# Fitting a minibinder to dihydroxy-acid dehydratase

How does a small helical protein cover a greasy patch while satisfying the polar groups beside it? That is the problem posed by this site on dihydroxy-acid dehydratase from Celeribacter. Phenylalanines and aliphatic side chains share the surface with serines, threonines and arginines, and any polar group that a binder buries gives up its hydrogen bonds to water.

The target sequence, which may be one domain of the protein: MSRYKQGLWSGFILSLVLALSACQMAVPTPVTPTQAAPKEIRLSSSGLTVAGPTGFCIDPGSVKDEQGGSFVLLSSCTGLSGGSNLGRTASTAVLTLSVSGPLTDVAAFDAAGVQAFFASDAGRTALSRSGNMATVTLLGSAIEGGTVFVHARDSSAPMINGLDDEYWRAFFVSGGRLMTATATPFSQAPMSSGGLKTALKQFAGVLARKNPT

The starting binder, 66 residues long: MKKLYKEFKKFMKKFKDDETDMIYLLAFFTALLEDNKDEDELKEVFKKFKKAFEKFVKKEKKKKKK

Predicted structure:
């Protein structure tokens, strides 16, 4: 359509332009990224693909993709399409993914050891956004399919205003990297703890399928 | 964040002989990636974690001797 392979002259172009102006049956919108937030991105530093479970989209302004690791925030596609992810009624939870640099030895990830680490003072310190283990209450943990799930509360200031202090975190290896996924509900639109964990499990499942080892 | 990552790599080298310790350190550093604090605040968090982690490793060595 836009490429004329033969016979391009100024006089003929003028005549064709007038005819084309009268015959635009379908005005194609530019082929650009949609106004809707993307459902999937590729991290150039690692070659990994990040996608959320159904109903979650990527906040493209949240993406950090650096040599030492990467970060992606996801929230409801509906909330992101409205131009805000600040915890209004359009979003019920935030999902985050952090990806480490390359692992030297993938087999060093021992789920039982990781679970025990997060029960220790050092692990609780690591879970605290303020580096103060007194802000963290460990509500529970479990190992499911080689993934470590940690249920915790952190009274430190939240990453985003309006997020609740209670969350689920998942630790697993995919694509040769340590992945830390977090699911946190907004306090004004609470999600059940079970629903939150289910969303996190679905997120981890999508990530594992997209980034097989 | 470049300065903090350089400090983290230096700290991590102290534990290079135990690859499970490396996993725990990476789990901590990935948590820092999601934080939107300025670098000085993150350095303070890292300082507190370093102290707690050194105690953790010391305790784990005592358990292995028993």

Every structure and binding effect here is computed rather than measured.

At the start, the binder's second helix lies across the target's strands and helices, and its third helix meets the stretch from target F117 to G131. The loop joining them passes target R129. Each variant is built on the running best and compared with it.

Variant 1. With D35N, predicted binding improves. In the binder's loop, D35 forms a salt bridge with target R129, and its backbone hydrogen-bonds to target K64. The neutral asparagine gives these up but rests against R129, hydrogen-bonding to its side chain and backbone. Binder N36 also picks up target R129 and M159, while binder K37 goes from a like-charge encounter with R129 to packing against it. A better-seated loop seems to outweigh the lost charge pair, and D35N is carried forward.

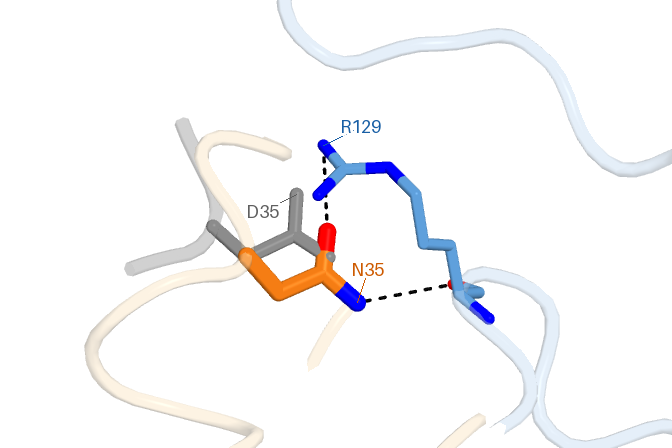
D35N beside target R129, with the old side chain in gray, the new one in orange and the target in blue. The close-ups each come from a single predicted structure, whose polar contacts are dashed; the text follows the consensus of the predictions, so the two can differ.

Variant 2. The binder is modified through Y5F/A27L/F56L, and its predicted affinity holds steady. On the second helix, leucine keeps alanine's contacts with target F118 and F171 and extends to V114, F117 and L178. However, binder position 5 lets go of target G68, position 56 loses target S120, and binder F53 comes off target F117. The gains and losses may cancel, and the running best stays as it is.

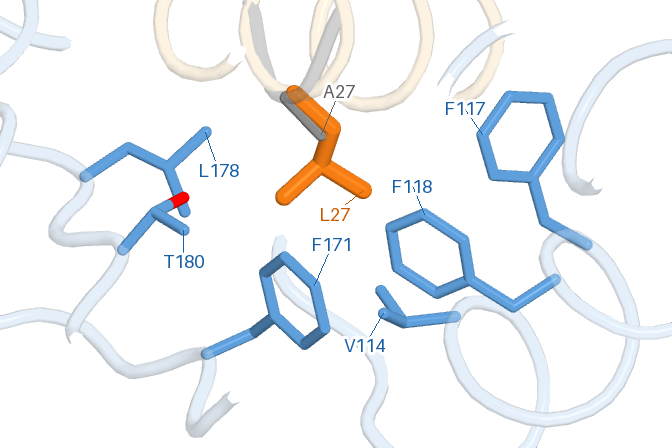
A27L among target V114, F117, F118, F171, L178 and T180.

Variant 3. M1R/L33R/F49V is probably a worse binder, according to the prediction. On the third helix, F49 lies against target F117, T125 and A126, whereas the smaller valine meets T125 and G131. Binder R33 adds a hydrogen bond to the backbone of target G69, and position 1 is hardly involved either way. Binder Y24 and T30 lose their hydrogen bonds to target G113 and S98, respectively. Lost aromatic packing is a plausible cause, though it is not isolated, and the changes are dropped.

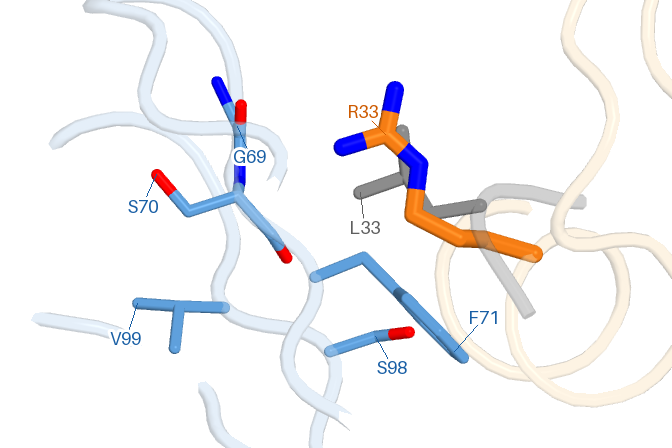
L33R with target G69, S70, F71, S98 and V99.

Variant 4. With E34Q, modelled binding worsens. At the end of the second helix, E34 forms a salt bridge with target R169, hydrogen-bonds to T96 and touches F71 and M159. Glutamine instead hydrogen-bonds to target T96, S98, T182 and the backbone of T180. That network apparently does not repay the loss of the salt bridge and of contacts elsewhere, including binder N35's bond to the backbone of target R129. The running best keeps its glutamate.

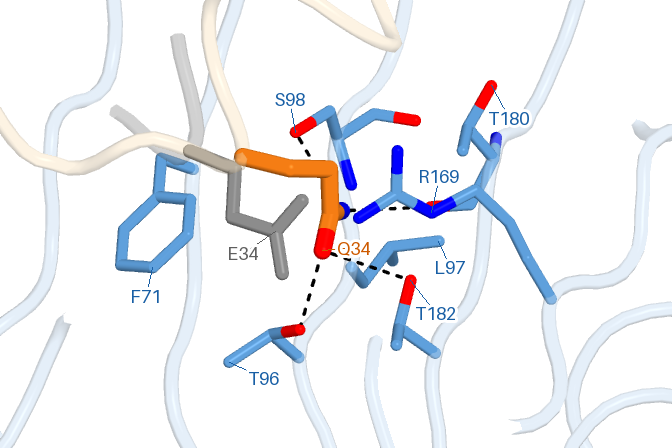
E34Q with target F71, T96, L97, S98, R169, T180 and T182.

Variant 5. The binder takes on L26R/A31I/E34Q, and its computed affinity rises. R26 retains leucine's contact with target S100 and adds a hydrogen bond to the backbone of P102. Where A31 only grazes the target, isoleucine fills the space against F118, A126, R169 and F171. Q34 makes the same hydrogen bonds as in variant 4. Since E34Q alone is unfavorable, the benefit presumably comes from L26R, A31I or their interplay with it. All three changes are carried forward.

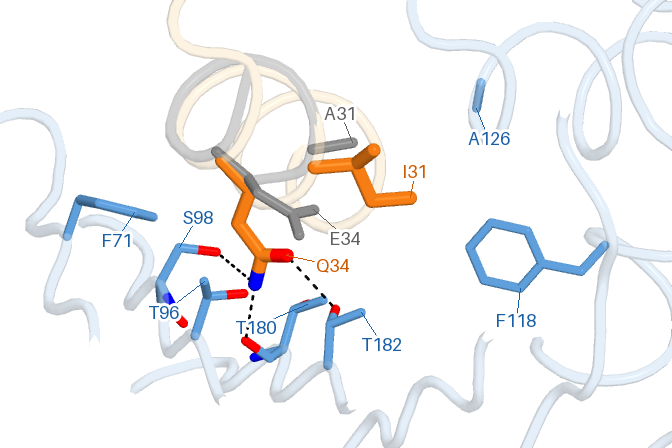
E34Q and A31I with target F71, T96, S98, F118, A126, T180 and T182.

Variant 6. Y24F/N35H/V45F is expected to be a worse binder. F24 keeps tyrosine's packing on target G113, V114 and F117 but has no hydroxyl to bond with the G113 backbone. H35 stays on target R129 and finds the backbones of A126 and S128, while position 45 trades target S130 for A126 and G131. Binder Q34 also loses its bond to target T182. The missing hydroxyl or the rearranged loop contacts could be responsible, and none of the changes is kept.

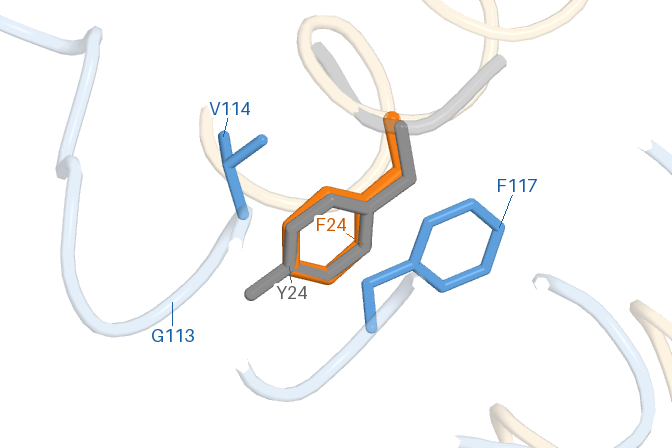
Y24F against target G113, V114 and F117.

Variant 7. With N36M, predicted binding holds. The loop asparagine hydrogen-bonds to target R129 and the backbone of M159. Methionine cannot replace those bonds, but it stays against target M159 and reaches F71, and binder K37 gains a bond to the backbone of target R129. This looks like an even exchange, and N36 stays.

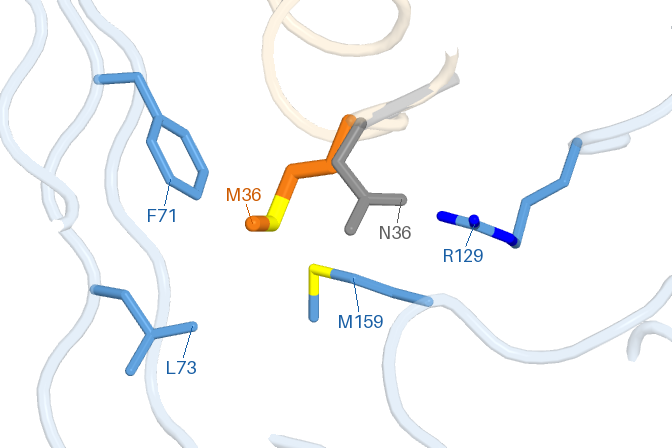
N36M near target F71, L73, R129 and M159.

Variant 8. The changes are R26T/Q34F/A52N, and modelled affinity falls. F34 leaves glutamine's polar partners for target K64, G69, S70 and F71. The short T26 touches target L103 but lacks arginine's bond to P102, and binder T30 loses its hydrogen bonds to target S98 and T180. A new bond from N52 to target T125 seems too little to offset these losses along the second helix. The variant is set aside.

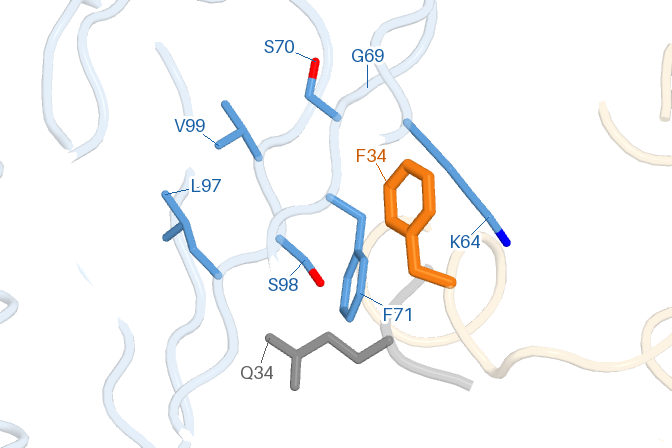
Q34F with target K64, G69, S70, F71, L97, S98 and V99.

Variant 9. E19L/L33F/V45F is predicted to be a far worse binder. Position 19 touches target D105 as before. F33 spreads across target K64, E66, G69, S70 and F71 while leaving S98, and F45 again moves from target S130 to A126 and G131. Meanwhile, binder Q34 loses its bonds to target T180 and T182, and binder N35 its bond to the backbone of target R129. The larger rings may push these polar groups out of register, and the running best is unchanged.

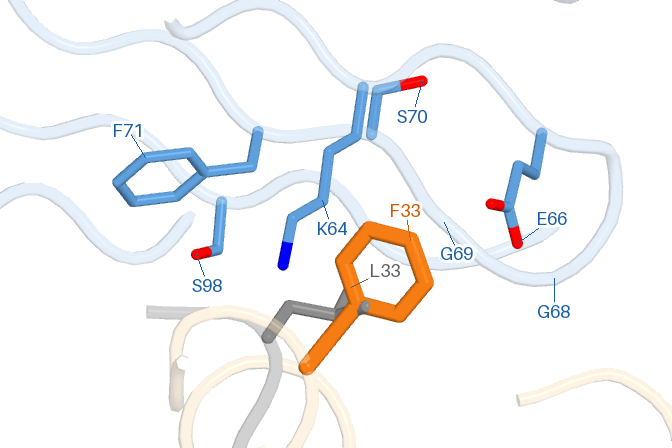
L33F with target K64, E66, G68, G69, S70, F71 and S98.

Variant 10. With Y5F/Y24Q/F28L, computed binding worsens sharply. Q24 still reaches target F117 but loses tyrosine's packing on G113 and V114, along with its hydrogen bond. L28 keeps the contact with target A126, and F5 adds target E66 and G69. Binder N35 and N36 both lose hydrogen bonding to target R129. Removing the ring at 24 is the likeliest cause, although the other changes may contribute. None is retained.

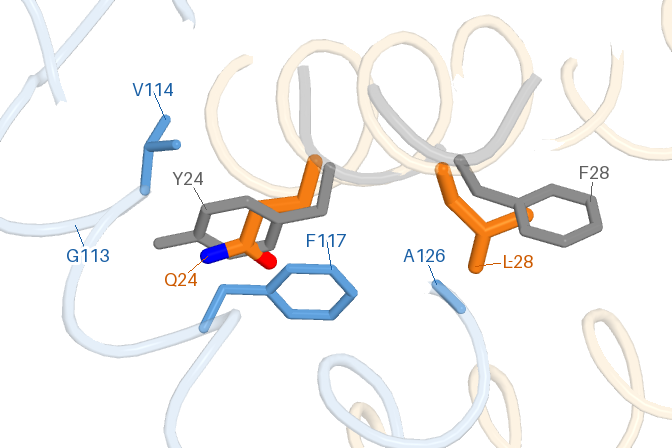
Y24Q and F28L with target G113, V114, F117 and A126.

Variant 11. The binder is altered through E19D/I23R/K48N, and its expected affinity falls. I23 nestles among target L103, A108 and F109. Arginine leaves L103, reaches target D110 and hydrogen-bonds to the A108 backbone. The shorter D19 loses target D105, and position 48 moves its hydrogen bond from the backbone of target S130 to that of G131. A charged side chain may be a poor match for the nonpolar patch around position 23. These changes are dropped.

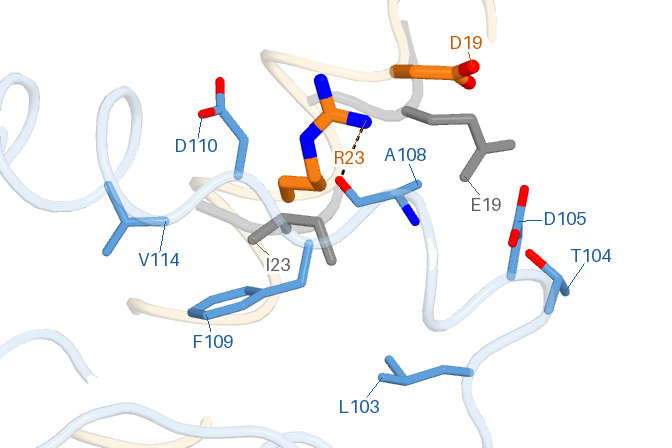
I23R and E19D with target L103, T104, D105, A108, F109, D110 and V114.

Variant 12. E19Y/Q34K/F53A comes out as a far worse binder in the prediction. No reliable bound arrangement emerges, so there are no new contacts to explain the result. In the running best, E19 touches target D105, Q34 bonds to the target's strands and F53 rests on target F117. A lysine near target R169 and the loss of an aromatic ring could both be costly, but that is conjecture. The running best stands.

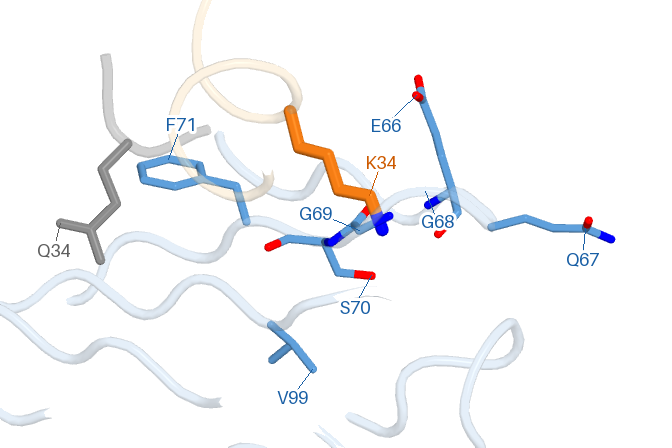
Q34K, with the variant laid onto the earlier design's pose, beside target E66, Q67, G68, G69, S70, F71 and V99.

Variant 13. With R26I/L33D/Q34V, predicted binding worsens greatly. The binder shifts on the target. Position 26 leaves target S100 and P102 for the hydrophobic cluster around F118 and F171. D33 gives up leucine's packing to hydrogen-bond with target S98 and pair with R169, while V34 lands against target R129 without glutamine's hydrogen bonds. The new contacts look reasonable individually, but apparently cannot replace the original fit, and the variant is discarded.

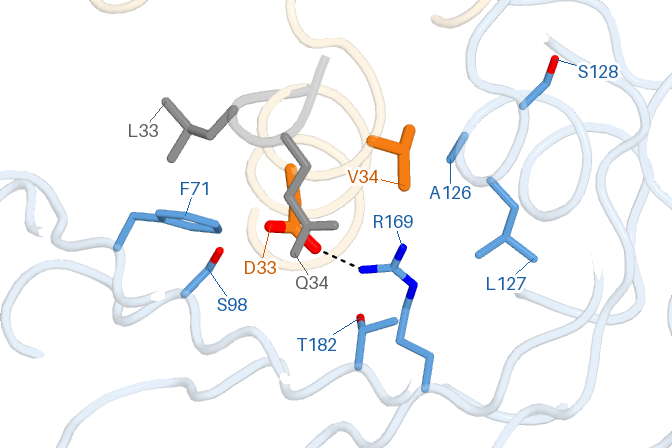
Q34V and L33D, with the old binder laid onto the new pose, beside target F71, S98, A126, L127, S128, R169 and T182.

Variant 14. The binder receives Y24V/V45Y/F56L, and its modelled affinity falls steeply. Of tyrosine's target partners, V24 keeps only F117. Y45 adds hydrogen bonds to the backbones of target A126 and S128, and L56 retains the neighbors of F56. Binder E19, I23 and R26 each lose contact as well. As in variant 10, a large loss accompanies removal of the ring at 24, which suggests that it helps seat the second helix. Nothing is carried forward.

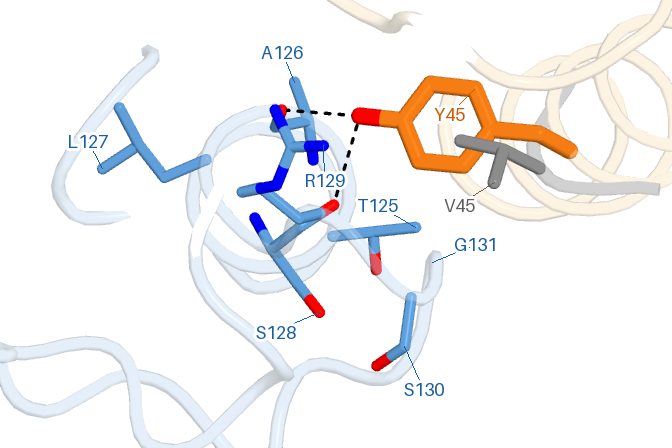
V45Y alongside target T125, A126, L127, S128, R129, S130 and G131.

Variant 15. K64R is predicted to be a roughly neutral change. This binder position lies near the end of the third helix, where neither lysine nor arginine makes lasting contact with the target. Keeping the same charge away from the interface presumably alters little, and the lysine stays.

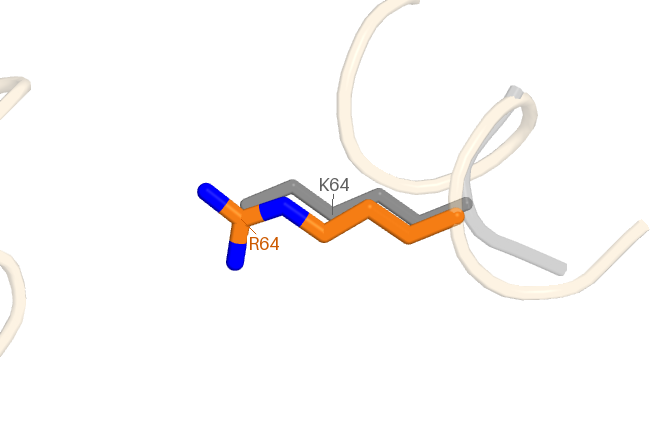
K64R on the binder, with no target residue close enough to draw.

Variant 16. The change is T20V, and computed affinity holds steady. Early in the second helix, threonine and the similarly sized valine both just brush target A108. The hydroxyl seems to matter little at this edge of the interface, and T20 remains.

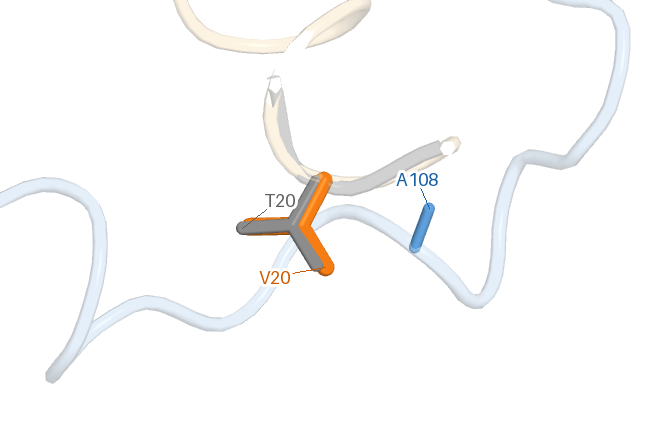
T20V next to target A108.

The best design overall is variant 5, which carries L26R/A31I/E34Q/D35N. It is predicted to bind far better than the starting design, and its interface is modelled with confidence.

Its sequence: MKKLYKEFKKFMKKFKDDETDMIYLRAFFTILLQNNKDEDELKEVFKKFKKAFEKFVKKEKKKKKK

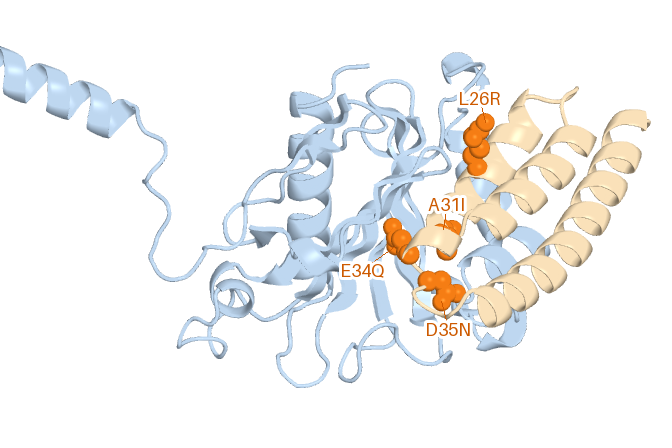
The whole final complex, with the target in pale blue, the binder in pale orange and the L26R/A31I/E34Q/D35N side chains as orange spheres.

So what does this target want? The predictions favor a second helix with a closely fitted nonpolar face: I23 against target L103, A108 and F109, and I31 against target F118, A126 and F171. They favor tyrosine at 24, whose ring covers target V114 and F117 while its hydroxyl bonds to the G113 backbone. On the third helix, F49, F53 and F56 gather around target F117, although leucine at 56 is tolerated in one combination. Most of these preferences are inferred from grouped changes.

Around that core, the predictions favor hydrogen-bonding side chains: R26 for the backbone of target P102, T30 and Q34 for the target's serine- and threonine-rich strands, and N35 for target R129. Glutamine at 34 is favored only in company with R26 and I31. Binder positions 20, 36 and 64 tolerate the substitutions tried.

The changes to avoid are those that accompany weaker predicted binding: replacing Y24, putting a charge at 23, shrinking F49 or F53, adding bulk or charge at 33, placing an aromatic ring at 45, and making 34 hydrophobic or positive. At this site, a new contact is a poor bargain when it unseats the packing and hydrogen bonds around it.